Designing a minibinder against the leucine-responsive regulatory protein

Our target comes from the leucine-responsive regulatory protein, a transcriptional regulator of Gammaproteobacteria. Its sequence is: MYNIDDYDLKILTLLQANGRLTNQELSELIGLSASQCSRRRIALEQAQLILGYHARLARMPPGRRCLA

We start from this 83-residue minibinder: SSSSRIVSATRRVTRLLRRGDVDAAIRVASKAGDVDTAATIFALALLTVIEEEEDDEEGSRRRYRRARRLQAEAERRIRALQQ

Structure prediction before any mutation:
Amino acid sequence: MYNIDDYDLKILTLLQANGRLTNQELSELIGLSASQCSRRRIALEQAQLILGYHARLARMPPGRRCLA
Amino acid sequence: SSSSRIVSATRRVTRLLRRGDVDAAIRVASKAGDVDTAATIFALALLTVIEEEEDDEEGSRRRYRRARRLQAEAERRIRALQQ
Repeated sequence: MYNIDDYDLKILTLLQANGRLTNQELSELIGLSASQCSRRRIALEQAQLILGYHARLARMPPGRRCLA
Repeated sequence: SSSSRIVSATRRVTRLLRRGDVDAAIRVASKAGDVDTAATIFALALLTVIEEEEDDEEGSRRRYRRARRLQAEAERRIRALQQ
């Protein structure tokens, strides 16, 4: 069973908003060290609470676009 | 700088969220920058409001689920406003 705390919730909420946030930026926003943010981020990924990171692409002229 | 702008906008959005005016909160966040910046501002404001609530462990899980849904909806609306 994976337990998440309030810092983990903050990391998840911020990364949902901006997946390009670095560990240094997370550190500045939530008040943990960058190394602590890195460890928590990795743990959340390993626990499959973060499934991945993806770009959002602009709409293209008519054509087929497949999203999984 | 960027951090100062985010902090200032975050305060405004936080006040609107405390009032329950989610529509205004989204609009203010959307005007503060591009989609990533606006979404970050909304997320910071949301986390500030949530931290003002004290809950047991089960309450924290409910807040997390609600926060994820609210953030996802805010992002959709921000993108729509900026198209």

The site is largely helical. The binder's third and fourth helices lie against the target from Leu9 to Asn18, also reaching Leu29 and Arg56. All structures and outcomes here are computed, not measured, and real binding may differ. Every substitution is in the binder.

With glutamate 51 to isoleucine and glutamine 71 to leucine, does the design bind less or more avidly than the start? Far more avidly, by prediction, and it becomes the current lead. On helix 3, Ile51 gives up a salt bridge to target Lys10 but lies against both Lys10 and Asp6. On helix 4, Leu71 covers target Thr13, Gln16 and Ala17, where glutamine meets only Ala17. Broader nonpolar packing probably helps, though neither substitution can take sole credit.

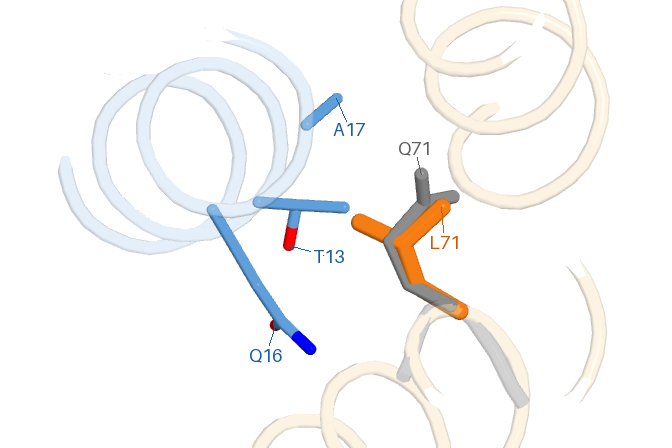
Glutamine 71 (gray, old) to leucine (orange, new), with target Thr13, Gln16 and Ala17 in blue. The close-ups each come from a single predicted structure, whose polar contacts are dashed; a bond that most other predictions lack is treated as absent in the text.

Does glutamate 75 to methionine make the association less stable? No, the modelled association becomes much more stable, and we keep the substitution. This helix 4 position trades a salt bridge with target Arg56 for packing against Gln16 and Ala17. Covering that patch is apparently worth more than the charge pair.

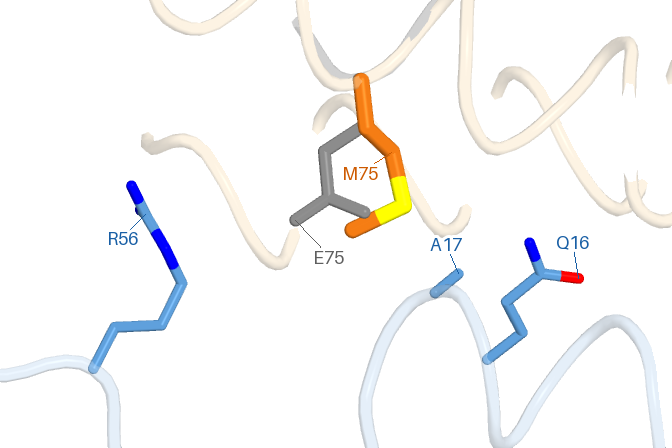
Glutamate 75 to methionine, with target Gln16, Ala17 and Arg56.

True or false: leucine 71 to serine with arginine 79 to aspartate would cost some binding? True, and the predicted loss is large. Asp79 replaces a like-charge encounter with a salt bridge to target Arg56, but little Ser71 only grazes target Thr13 and Gln16. The lost packing seems to outweigh the better charge match.

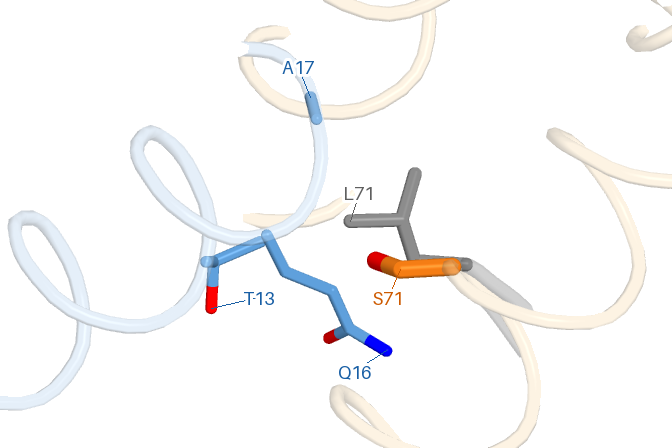
Leucine 71 to serine, with target Thr13, Gln16 and Ala17.

Which way does binding move with isoleucine 51 to glutamate and arginine 61 to alanine? Downward, in the model. Glu51 regains its salt bridge to target Lys10 but leaves Asp6, while Ala61 loses target Met1. Again a salt bridge appears not to repay lost packing.

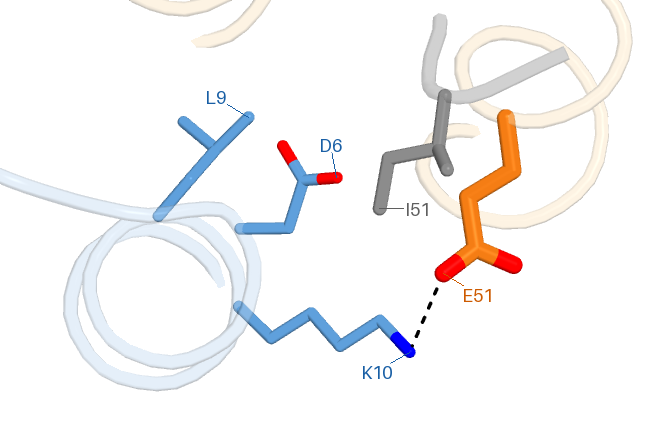
Isoleucine 51 to glutamate, with target Asp6, Leu9 and Lys10.

Where does isoleucine 50 to valine with arginine 68 to isoleucine stand against the current lead? Far behind in predicted binding. Val50 loses a faint touch on target Leu9. Ile68 rests against target Gln16 without arginine's backbone hydrogen bond, plausibly the greater loss.

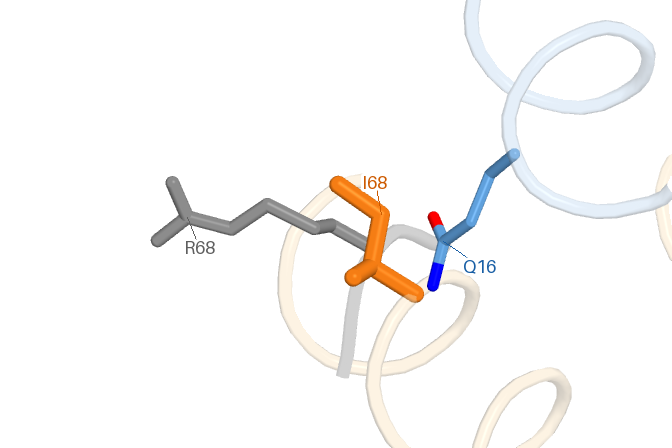
Arginine 68 to isoleucine, with target Gln16.

Is binding less or more avid with methionine 75 to serine and arginine 79 to glutamine? Far less avid, as computed. Ser75 no longer reaches target Gln16 and Ala17. Gln79 removes the like charge beside target Arg56 but now only brushes it, so any electrostatic relief seems too small to offset the missing contact.

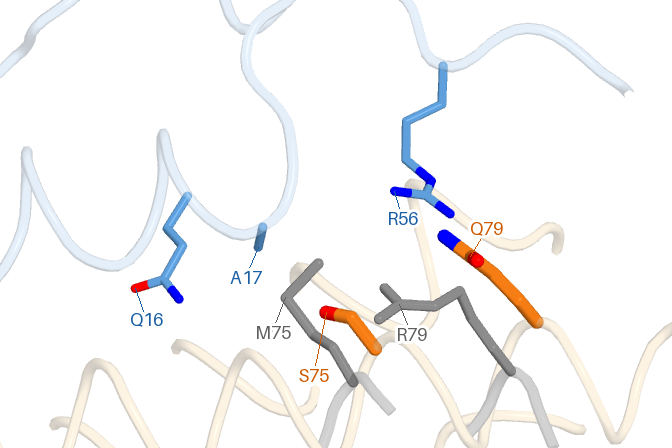
Arginine 79 to glutamine and methionine 75 to serine, with target Gln16, Ala17 and Arg56.

Do arginine 61 to tyrosine and arginine 63 to lysine destabilize the association? No, predicted stability is about the same, so the current lead stays. Tyr61 lets go of target Met1, and Lys63 exchanges a salt bridge with target Asp6 for contact with Leu9. These contacts may be minor, or the changes may cancel.

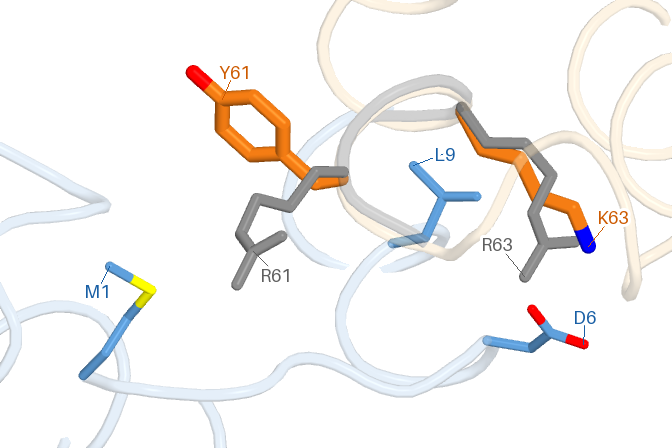
Arginine 63 to lysine and arginine 61 to tyrosine, with target Met1, Asp6 and Leu9.

True or false: aspartate 36 to asparagine with leucine 71 to histidine would weaken binding? True, and greatly, the model says. Asn36 still meets target Asn18, but the more polar His71 keeps only Ala17 of leucine's three target partners. The binder shifts, and new hydrogen bonds to target Glu28 and Asn18 apparently cannot compensate.

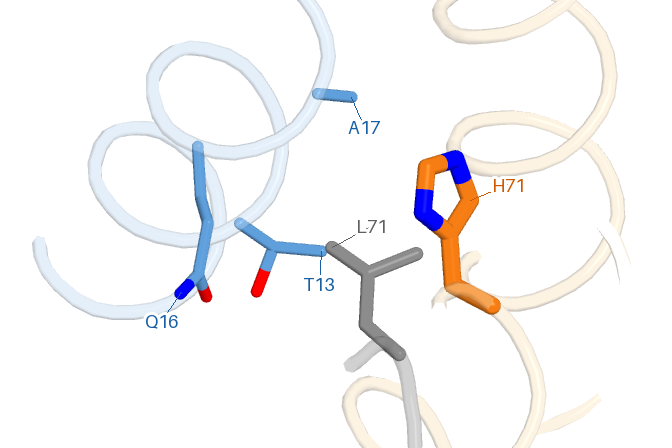
Leucine 71 to histidine, with target Thr13, Gln16 and Ala17.

In which direction do leucine 47 to tryptophan and arginine 68 to glutamate take binding? Steeply downward, by prediction. On helix 3, Trp47 keeps target Leu9 and Lys10 but trades Thr13 for Asp6. Glu68 retains the backbone hydrogen bond to target Gln16. The bulky ring or the reversed charge could be responsible; the contacts do not settle it.

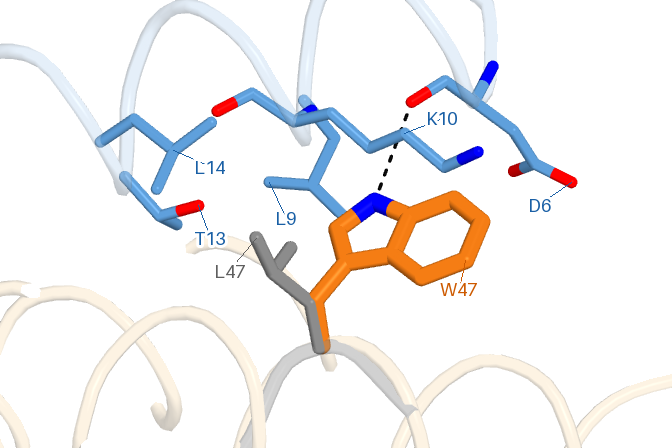
Leucine 47 to tryptophan, with target Asp6, Leu9, Lys10, Thr13 and Leu14.

Where does alanine 43 to isoleucine place the design? Far behind the current lead in computed binding. Ala43 sits against target Thr13, whereas with isoleucine the binder cannot be placed reliably at all. The helices probably lie too close here for a larger, branched side chain.

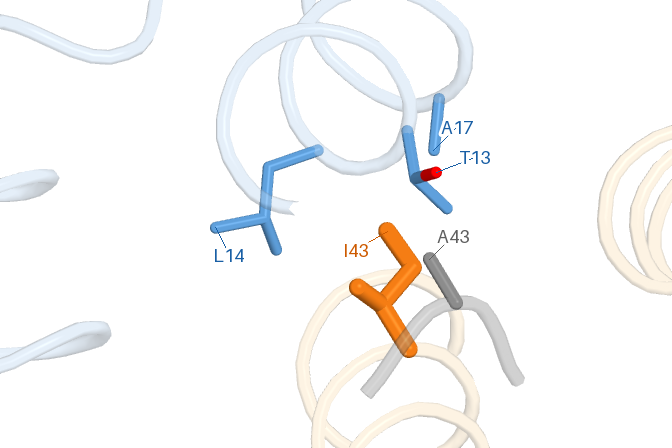
Alanine 43 to isoleucine, with target Thr13, Leu14 and Ala17.

With leucine 44 to phenylalanine and arginine 68 to glutamine, is the target held less or more avidly? Much less avidly, in the model. Phe44 keeps target Leu29 but loses Leu14, and binder Ala43 comes away from target Thr13. Gln68 preserves the backbone hydrogen bond to target Gln16, so we may suspect the ring's fit, without clearing the glutamine.

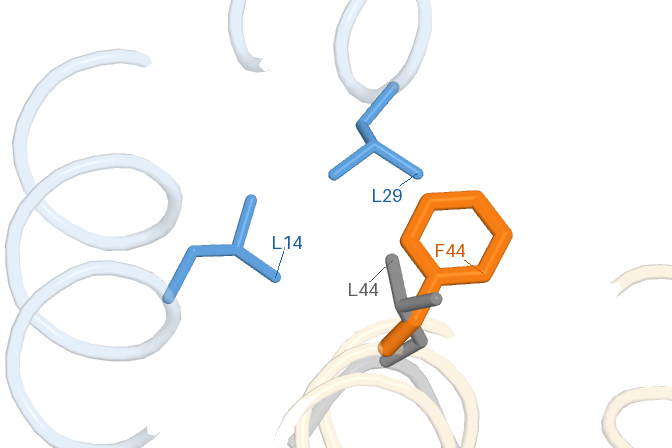
Leucine 44 to phenylalanine, with target Leu14 and Leu29.

Do serine 60 to aspartate and arginine 61 to methionine make the complex less stable? Yes, it is predicted to be far less stable. Asp60 touches target Ile4 but loses serine's hydrogen bond to its backbone, and brings a negative charge near target Asp6; both effects plausibly hurt. Position 61 meanwhile moves from target Met1 to Ile4.

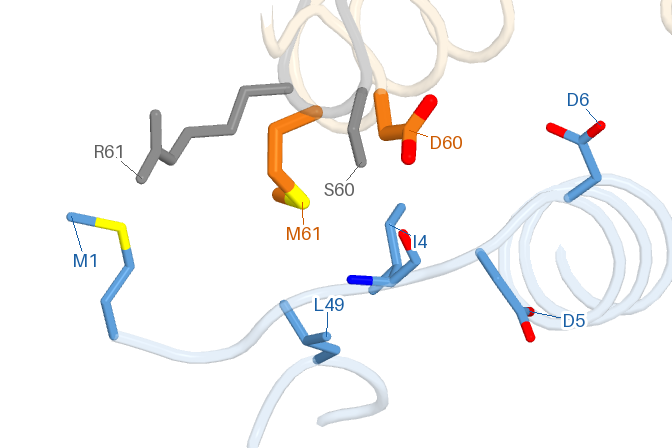
Serine 60 to aspartate and arginine 61 to methionine, with target Met1, Ile4, Asp5, Asp6 and Leu49.

True or false: leucine 47 to valine with arginine 63 to lysine would cost some binding? False; predicted binding improves, and this design becomes the current lead. Val47 keeps target Leu9, Lys10 and Thr13, while Lys63 drops the salt bridge to target Asp6 and skims Leu9. Elsewhere, binder Ala43 reaches target Leu14, and on helix 1, Ser3 hydrogen bonds to target Glu28 and Ile6 meets target Leu29. Perhaps the smaller valine lets the binder settle closer, though it is never tried alone.

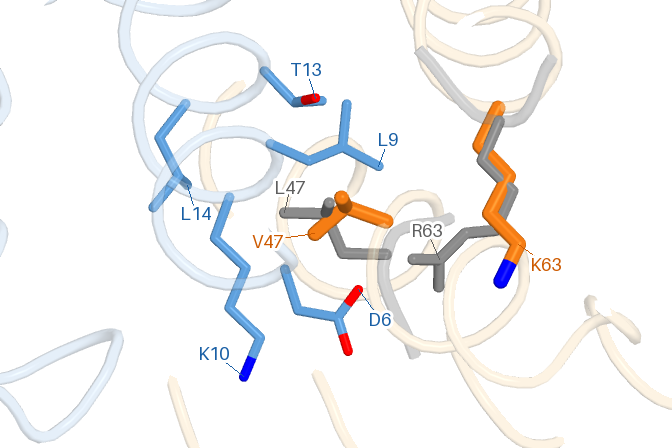
Leucine 47 to valine and arginine 63 to lysine, with target Asp6, Leu9, Lys10, Thr13 and Leu14.

Which way does binding go with serine 2 to arginine and serine 3 to threonine? Neither way to speak of, as computed, so we keep the current lead. Position 2, previously without a lasting partner, gains a salt bridge to target Glu25. Thr3 keeps the hydrogen bond to target Glu28 and adds contact with Leu29. These additions at the binder's tip seem to count for little.

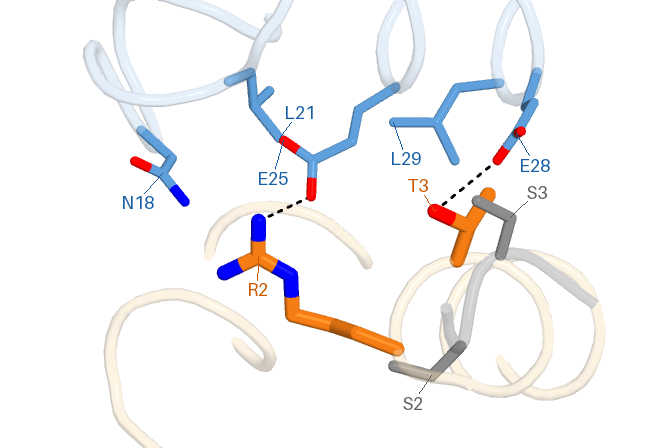
Serine 3 to threonine and serine 2 to arginine, with target Asn18, Leu21, Glu25, Glu28 and Leu29.

Where does valine 47 to glutamate with tyrosine 64 to phenylalanine stand? Far behind the current lead in modelled binding. Phe64 keeps target Ile4, Leu9 and Leu12 and adds Leu49. Glu47, however, loses target Leu9, and helix 1 loses its hydrogen bond to target Glu28 and the packing from Ile6. A charge in this enclosed position is the likelier cause, although tyrosine's hydroxyl may matter too.

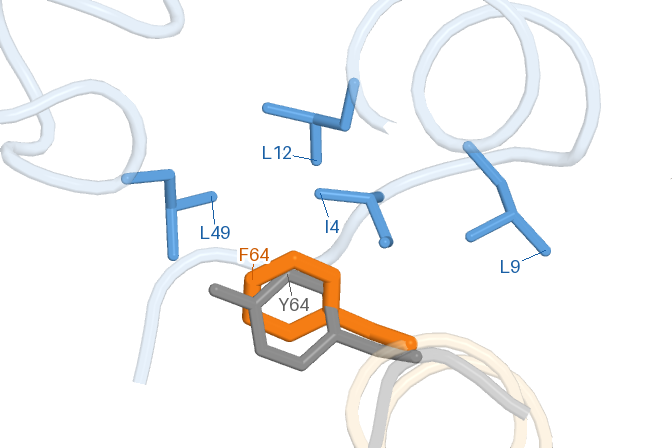
Tyrosine 64 to phenylalanine, with target Ile4, Leu9, Leu12 and Leu49.

Does a design with arginine 68 to threonine and methionine 75 to tyrosine bind less or more avidly? Less avidly, by prediction. Thr68 loses the backbone hydrogen bond to target Gln16. Tyr75 leaves target Ala17 to lie against and hydrogen bond with Arg56, which binder Arg79 no longer touches. That new bond apparently cannot replace the hold on the target helix.

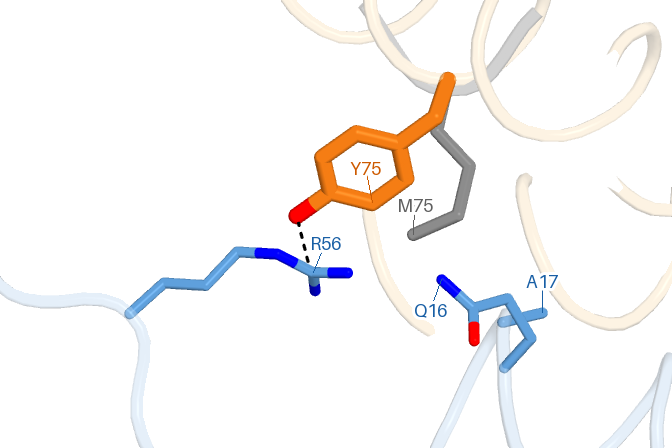
Methionine 75 to tyrosine, with target Gln16, Ala17 and Arg56.

Do isoleucine 6 to valine and arginine 68 to tryptophan make the association less stable? Yes, computed stability falls. The shorter Val6 hardly reaches target Leu29, and Trp68 gives up target Gln16 without finding another partner. Binder Tyr64 and Leu71 also lose target Leu12 and Thr13, respectively, suggesting that the large ring disturbs its neighbors.

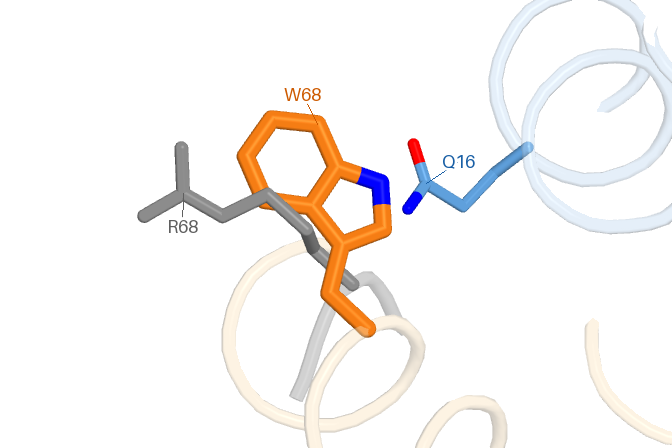
Arginine 68 to tryptophan, with target Gln16.

The best design overall carries leucine 47 to valine, glutamate 51 to isoleucine, arginine 63 to lysine, glutamine 71 to leucine and glutamate 75 to methionine. It is predicted to bind far better than the start, with a confidently modelled interface. Its sequence is: SSSSRIVSATRRVTRLLRRGDVDAAIRVASKAGDVDTAATIFALALVTVIIEEEDDEEGSRRKYRRARRLLAEAMRRIRALQQ

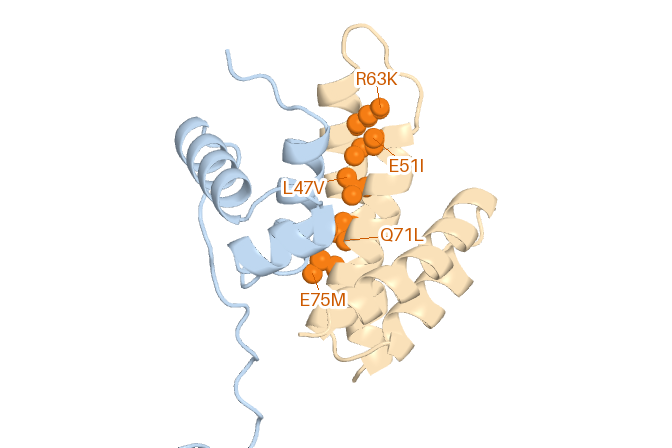
The final complex, with the target pale blue, the binder pale orange and the side chains that differ from the start as orange spheres.

So what does this target want? The predictions favor moderately sized nonpolar side chains along the target helix from Asp6 to Ala17. On the binder's helix 3, that means a small Ala43, Leu44 against target Leu14 and Leu29, a compact Val47 and Ile51. On helix 4, it means the ring of Tyr64 over target Ile4, Leu9 and Leu12, with Leu71 and Met75 around target Ala17. They also favor keeping Arg68 beside target Gln16, Ser60 beside target Ile4, and the helix 1 contacts from Ser3 and Ile6. Only positions 43 and 75 are tested alone, so the other preferences are less certain.

The predictions argue against extra bulk at binder positions 43, 44 and 47, small or polar residues at 71 and 75, and negative charge at 47, 51 and 60. Above all, they discourage giving up close packing on the target helix to gain a salt bridge.